Designing a minibinder against a DUF2452 protein

A loop tryptophan, just after a proline and a glycine, was the most distinctive residue of the site on this target, a DUF2452 domain-containing protein from the Terrabacteria group. All structures, gains, losses and neutral effects described here were computed rather than measured.

Target sequence: MSDSSDSSDSSATVPAGPMFEMPASVPAGMRLELSRARLLPGAQEETERRMQMLHDRYEECLDTLSAERMAFEATFRRTDTDGTEWIYHLSLYGEETSGLDLSNPVDREHYEYAVRCKEPGWEELRPVLMLAPRPILPLLEAWARDGEVAAITGGNDARSR

Starting binder, 63 residues: MTDEEREEVRRASLAQLQAGGEPDQALVARLRADPEAREVYIDVKAEFLETPEGQRMARHLLF

Predicted complex (target, then binder):
Amino acid sequence: MSDSSDSSDSSATVPAGPMFEMPASVPAGMRLELSRARLLPGAQEETERRMQMLHDRYEECLDTLSAERMAFEATFRRTDTDGTEWIYHLSLYGEETSGLDLSNPVDREHYEYAVRCKEPGWEELRPVLMLAPRPILPLLEAWARDGEVAAITGGNDARSR
Amino acid sequence: MTDEEREEVRRASLAQLQAGGEPDQALVARLRADPEAREVYIDVKAEFLETPEGQRMARHLLF
Repeated sequence: MSDSSDSSDSSATVPAGPMFEMPASVPAGMRLELSRARLLPGAQEETERRMQMLHDRYEECLDTLSAERMAFEATFRRTDTDGTEWIYHLSLYGEETSGLDLSNPVDREHYEYAVRCKEPGWEELRPVLMLAPRPILPLLEAWARDGEVAAITGGNDARSR
Repeated sequence: MTDEEREEVRRASLAQLQAGGEPDQALVARLRADPEAREVYIDVKAEFLETPEGQRMARHLLF
């Protein structure tokens, strides 16, 4: 009948898709994600305008990364030979993320873009390997945990070796 | 577009948003062919994101 005696009941697992397990090379407490979605027909100019607005407000965008625990984020576009417009989003973030804050104008702009410009569905790619310079890895872990790196102390001794 | 067609697009849109992942090809074809259907989809998505279910899926839907 029911598997009620086991708290690790697999039926509570979110269906397959975008919740891949992280490879061991991704620092603990972080997720590396790459997804893509198509743009709605006629949304190309609106997408470009909204992306330009985010560039115009770049410093405000950087200010959102701490609460989001977002150590790295990049957006790519591709037009296939059949004219299909794809947009890719690559992110490395800490699991303690707050998500978007819609009272923040640049987060609202990101929300509006996603709502108005993307077609249904997305495709998630499985992460298999992450590399970063050895001095950078502790910074990523601190960012994921705290949203800042002031607590990292070992990296400034390079002169004294 | 008729009221029946509009409601059909609304249902398909909500089902797609709830399921996530790979898109329903019939829905995609409809959205590509009909600007009015696109506006229905956009409205449903905005409404869905205001619900608790939509908030749990927001990372996938917004990024």

The binder's first two helices and their connecting loop met target P120, G121 and W122. Helix 3 lay against the target helix bearing Y111 and V115, while helix 4 and the tail reached target W122, Y93 and H89. Every swap was made in the binder, and each variant was built on, and compared with, the best design so far.

The first variant combined L31M and L62Q. Binder L31, in helix 2, had touched target P120, and L62, in helix 4, had nestled against target L100, Y111 and A114. Predicted recognition of the target was poorer. The methionine still met P120, but the glutamine only grazed target R50, E73 and H89. Lost hydrophobic packing was the likelier cause, though neither swap was tested alone.

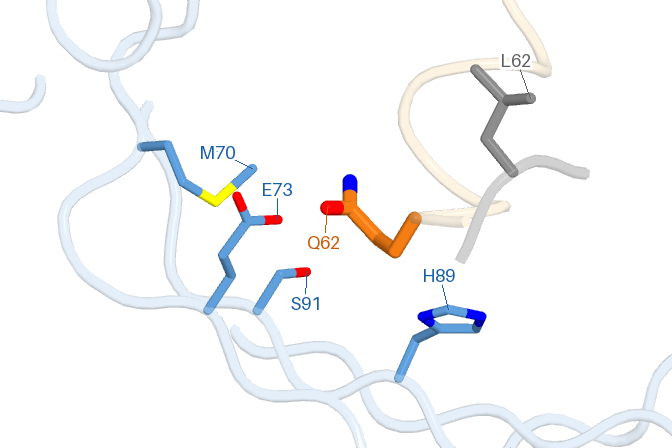
L62Q near target M70, E73, H89 and S91, with the old binder overlaid on the new pose (old side chain gray, new orange, target residues blue). Throughout, dashed lines are the polar contacts of just the one model drawn; the discussion ignores those that don't recur across predictions.

Q16H replaced a helix 1 glutamine resting on target P120. The predicted outcome was no real change in binding. Histidine kept that contact and hydrogen-bonded to the backbone of target G121, while binder G21 lost its backbone bond to target W122. The gain and loss may have cancelled.

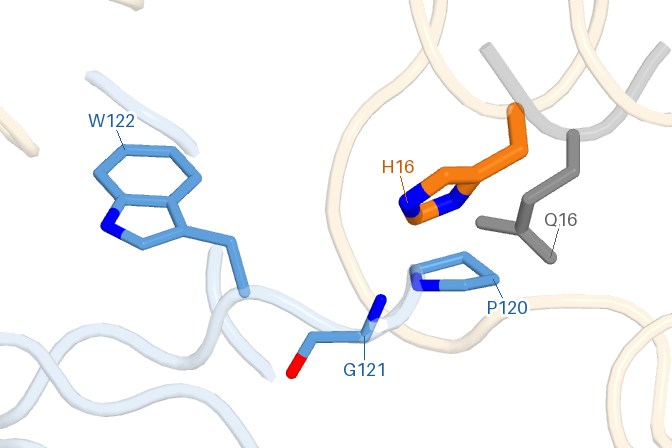
Q16H beside target P120, G121 and W122.

K45Y changed a helix 3 lysine that lay against target V115 and hydrogen-bonded to the backbone of target A114, V115 and K118. The modelled consequence for complex formation was a loss. Tyrosine leaned on target Y111 and V115 without those bonds. Lysine's ammonium group probably suited the backbone carbonyls exposed at the end of the target helix.

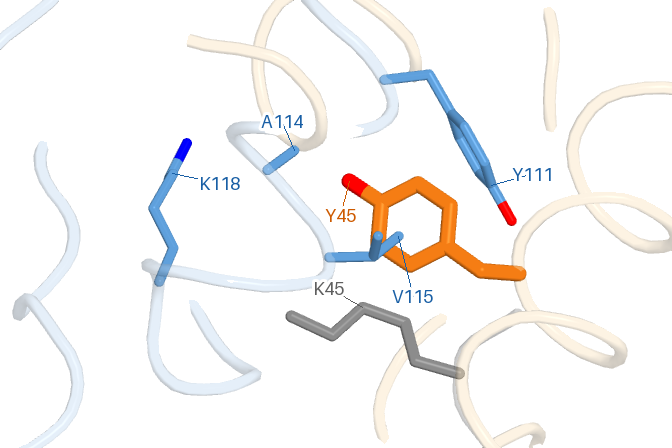
K45Y with target Y111, A114, V115 and K118.

R38I and Y41V came together in helix 3, where the arginine had touched target P41 and the tyrosine target E119 and P120. Computed recognition was poorer. Isoleucine only brushed target V115 and R116, and valine settled against V115. The shorter side chains apparently could not maintain the contacts with the target's loops.

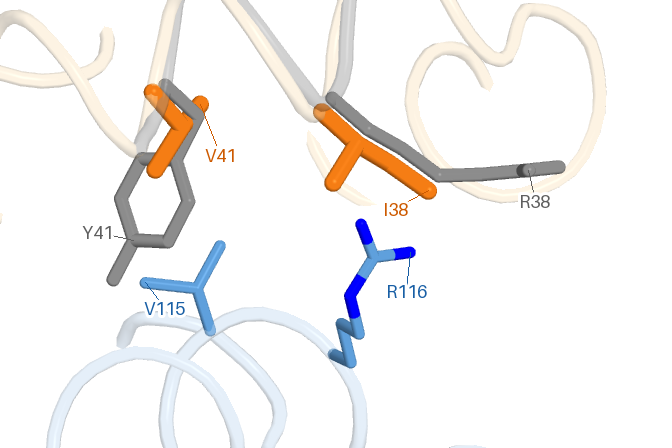
Y41V and R38I near target V115 and R116, with the old binder overlaid on the new pose.

A46I and L49A also altered helix 3. Binder A46 had skimmed target Y111 and V115, and L49 had rested on Y111. The outcome was a predicted loss of binding. Isoleucine met V115 and the new alanine still reached Y111, but binder L62 left target A114. Perhaps the added bulk could not compensate for the missing leucine.

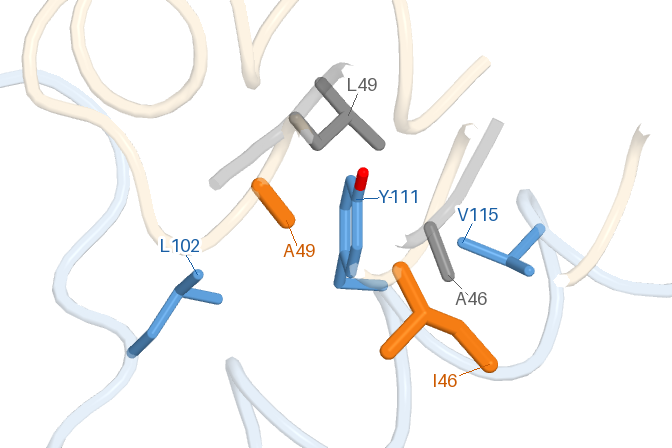
L49A and A46I with target L102, Y111 and V115.

K45R kept the charge of the lysine bonded to the backbone of target A114, V115 and K118. For complex formation, the computed consequence was a loss. Arginine retained the bonds to A114 and K118, gave up V115, and brought its charge near that of K118. Shape therefore seemed to matter along with charge.

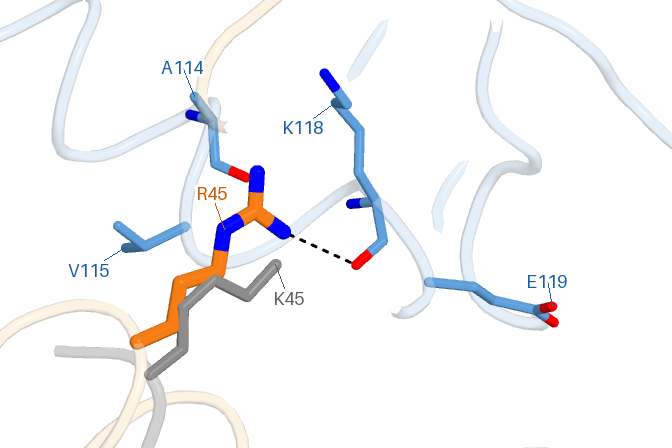
K45R with target A114, V115, K118 and E119.

I42E and L62Y replaced a helix 3 isoleucine touching target L40 and R116 and the leucine touching target L100, Y111 and A114. Predicted recognition was far poorer. The binder could not be placed reliably, so no new contacts could be read. A charge at one hydrophobic contact and a bulky ring at another may both have been disruptive.

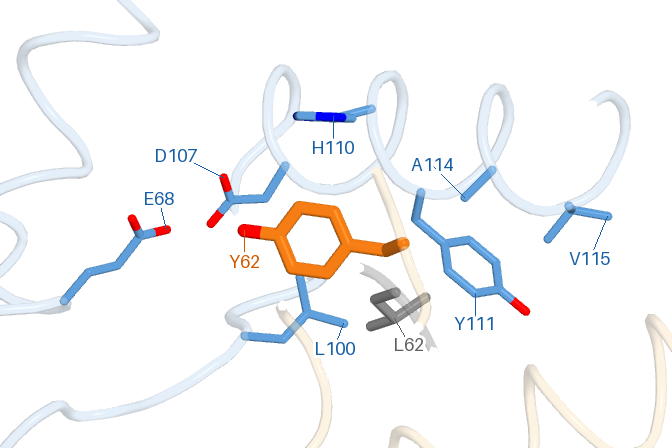
L62Y among target L100, H110, Y111 and A114.

P23A changed a proline that touched target G121 from the loop after binder helix 1. The outcome was a predicted gain in binding, and the swap was carried forward. Alanine sat against target P120. Farther away, binder R59 gained a salt bridge to target E33, and binder H60 a hydrogen bond to target W122. Releasing proline's backbone constraint may have let the binder settle differently.

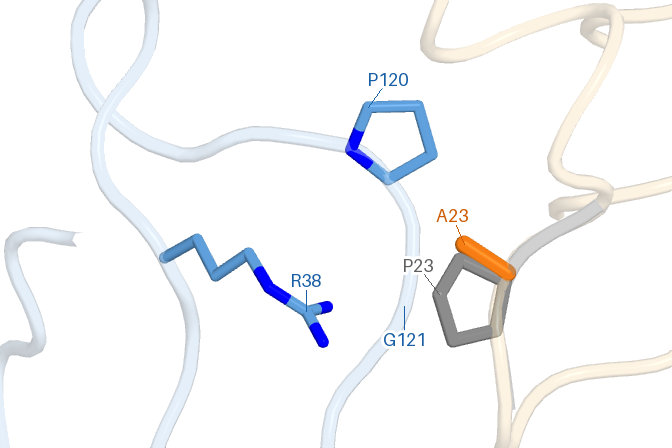
P23A with target R38, P120 and G121.

R32K shortened a helix 2 arginine that lay on target P41 and formed a salt bridge with target E119, close to the like charge of target R38. The expected consequence for complex formation was a loss. Lysine hardly reached P41 or E119, suggesting that arginine's length and broad guanidinium group were needed.

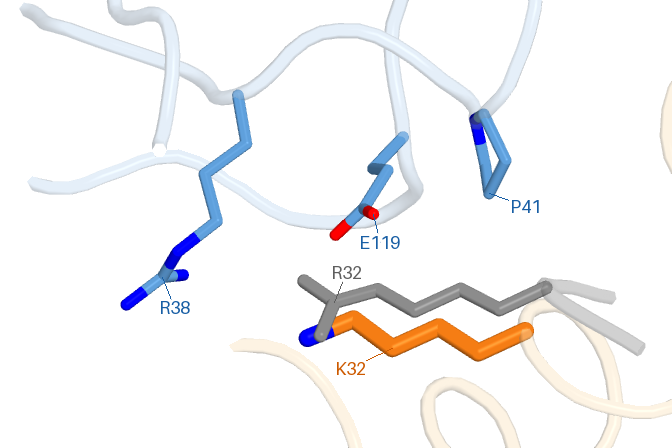
R32K with target R38, P41 and E119.

L27V and R32A trimmed helix 2, where the leucine had touched target P120 and the arginine target P41 and E119. Modelled recognition was poorer. Valine only grazed P120, alanine only grazed P41, and the salt bridge vanished. Both replacements were probably too short.

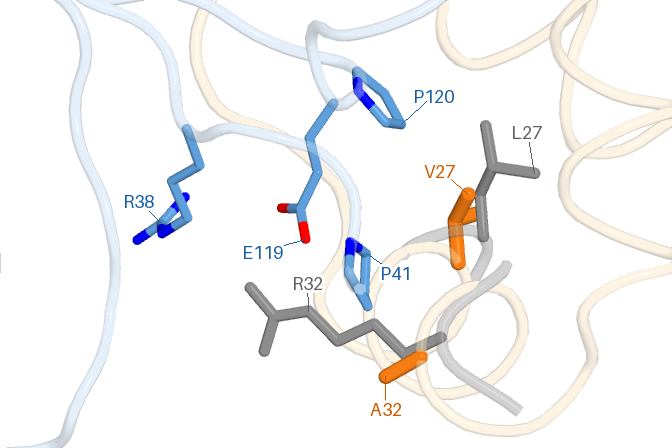
R32A and L27V with target R38, P41, E119 and P120.

K45R was paired with H60R. The lysine had bonded to the backbone of target V115 and K118, and the helix 4 histidine to target W122 and E124. The outcome was a large predicted loss of binding. Binder R60 touched target S35 and W122 and formed a salt bridge with E124, but binder R45 held only K118, and binder E39 lost its salt bridge to target R116. K45R, unfavorable earlier, plausibly contributed; the share due to H60R remained unknown.

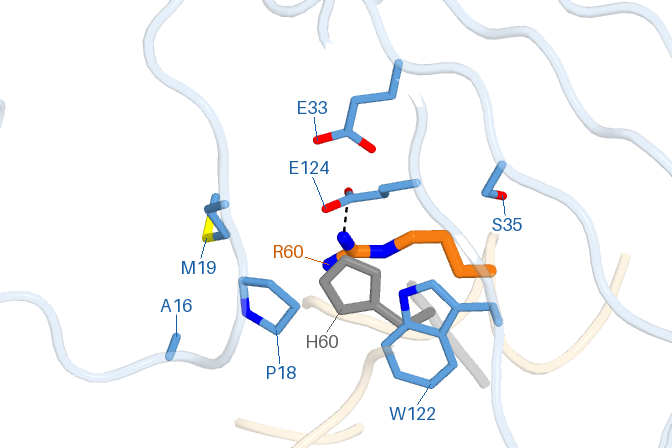
H60R among target E33, S35, W122 and E124.

E53G replaced a helix 4 glutamate that had no lasting contact with the target. Its computed consequence for complex formation was a loss. Glycine made no lasting contact either, so local contacts did not explain the result. Binder K45 lost its bonds to the target backbone and binder E39 its salt bridge, possibly because glycine loosened the helical scaffold.

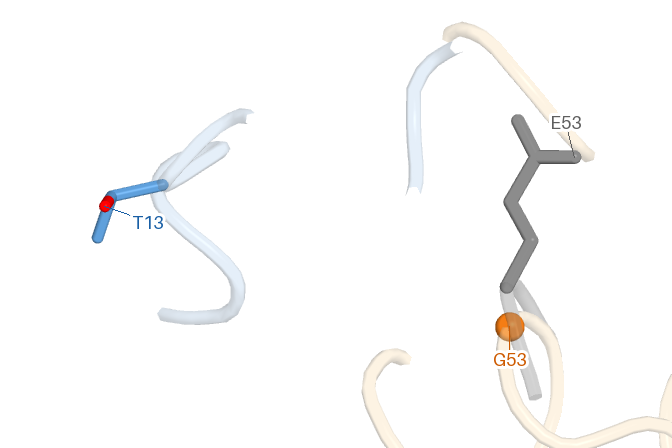
E53G with target T13.

Q16W and G21L enlarged the glutamine on target P120 and the loop glycine whose backbone paired with that of target W122. In this variant, predicted recognition was far poorer. No dependable arrangement of the complex emerged, leaving crowding at the target loop as only a guess.

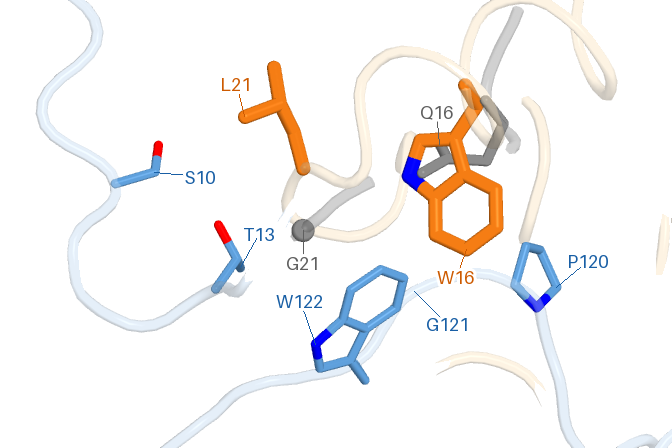
Q16W and G21L near target P120, G121 and W122.

Q16T and A46R changed that same glutamine on target P120 and the alanine skimming target Y111 and V115. The outcome was a computed gain in binding, and both swaps joined P23A in the best design so far. Threonine scarcely met P120, while arginine lay on V115 and formed a salt bridge with target E112, despite nearby target R116. The bridge was a plausible reason, but neither swap was isolated.

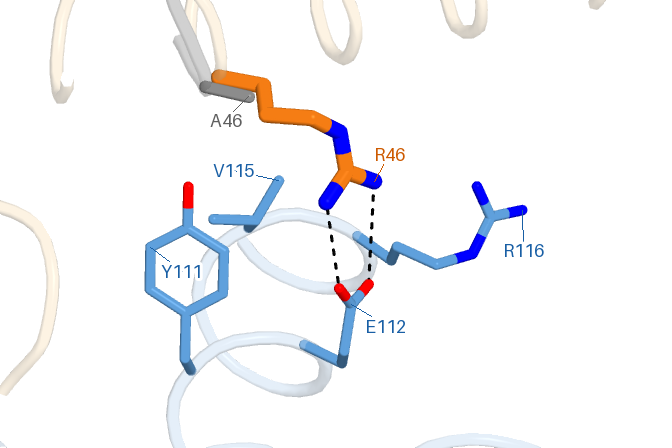
A46R with target Y111, E112, V115 and R116.

F63L altered the binder's terminal residue, which touched target H89, L100 and H110 and bonded through its backbone to target K118. The predicted consequence for complex formation was a loss. Leucine kept H110 and made a backbone bond to H89, but the other contacts lapsed. It probably filled the space less well than an aromatic ring.

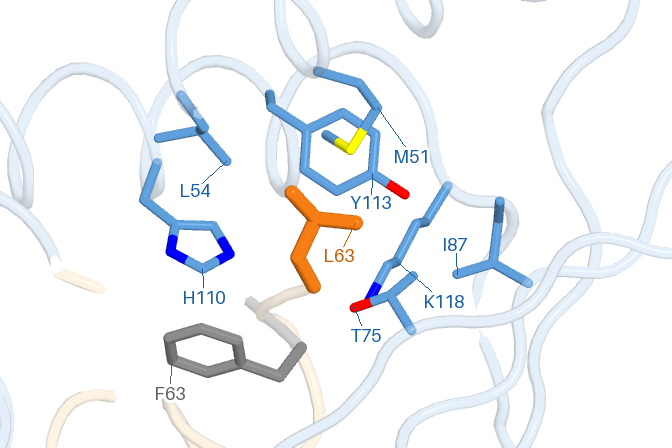
F63L near target I87, H110, Y113 and K118, with the old binder overlaid on the new pose.

R32A, now alone, removed the arginine that engaged target P41 and E119. Modelled recognition was far poorer. Alanine made only glancing contact with P41, and binder R59 lost its links to target E33 and S91. The arginine seemed to anchor the wider pose. The drop exceeded that seen alongside L27V, although the parent designs differed.

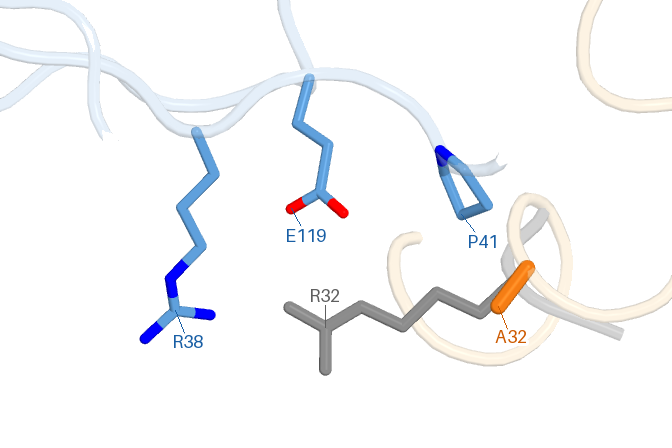
R32A with target R38, P41 and E119.

F63W enlarged the ring lying against target H89, L100 and H110. The outcome was no real change in predicted binding, so phenylalanine stayed. Tryptophan preserved those contacts and the backbone bond to target K118, and added target E68. Together with F63L, this suggested that an aromatic ring mattered and extra size added little.

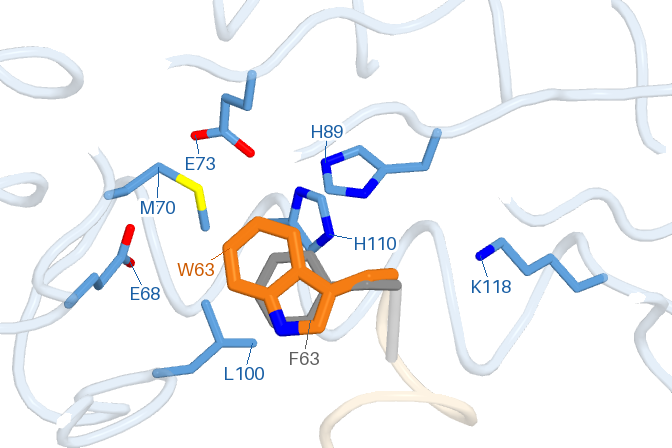
F63W among target E68, H89, L100, H110 and K118.

G20Y and R59F replaced a loop glycine grazing target W122 and a helix 4 arginine that paired with target E33 and hydrogen-bonded to target S91 and Y93. The modelled consequence for complex formation was a large loss. Tyrosine met target P18, M19 and W122, and phenylalanine met target M70 and Y93. The new packing may not have repaid the lost polar bonds, though replacing glycine could also have strained the loop.

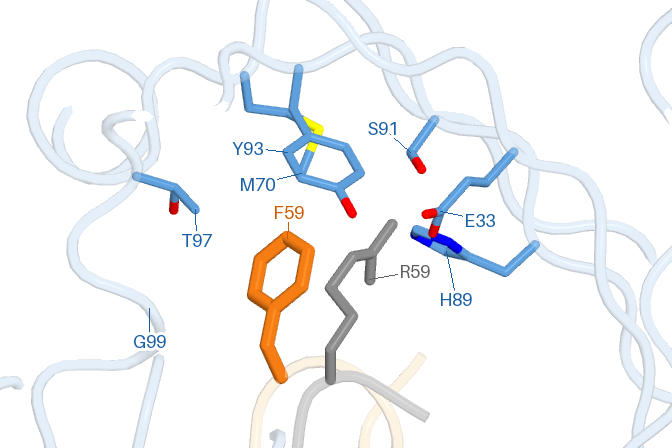
R59F among target E33, M70, S91 and Y93.

G21P changed the loop glycine that shared a backbone hydrogen bond with target W122. Predicted recognition was better, and the swap was kept. Proline preserved the bond and also lay against W122. Binder T16 and V28 gained contact with target P120, and binder H60 bonded to target E124. The ring probably steadied a suitable loop shape while adding packing.

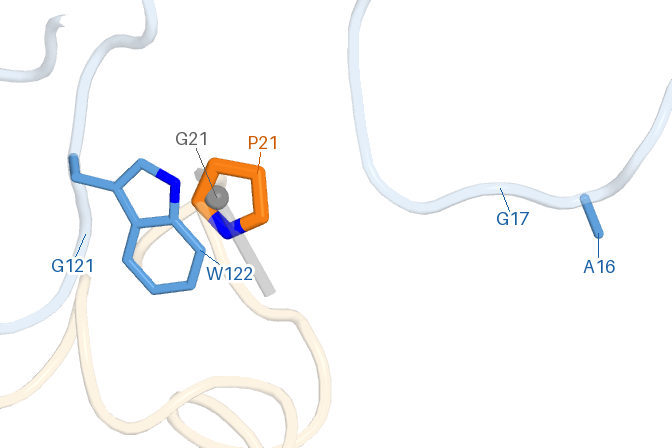
G21P with target A16, G17, G121 and W122.

The overall best design carried Q16T, G21P, P23A and A46R. It was predicted to bind far better than the start, with a confidently modelled interface.

Final sequence: MTDEEREEVRRASLATLQAGPEADQALVARLRADPEAREVYIDVKREFLETPEGQRMARHLLF

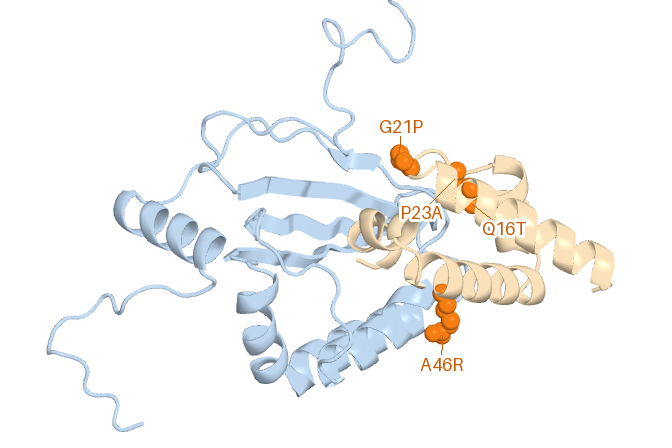
The final complex, with the target pale blue, the binder pale orange and side chains differing from the start as orange spheres.

Around target P120 and W122, the predictions favored compact binder residues, with proline at 21 and alanine at 23. They favored arginine at binder position 32 to reach target P41 and E119, and lysine at 45 to bond to the target backbone around V115 and K118. Position 63 preferred an aromatic ring near target H89 and H110. Paired swaps gave less direct support for hydrophobic residues at 42, 49 and 62, arginine at 38, tyrosine at 41, and arginines at 46 and 59 facing target E112 and E33 respectively.

The predictions disfavored exchanging lysine and arginine at binder positions 32 or 45, shortening the side chains that reached the target's loops, placing glycine at 53 in helix 4, and adding bulk at 16 and 21 together. In general, they favored adding contacts while keeping the existing polar anchors in place.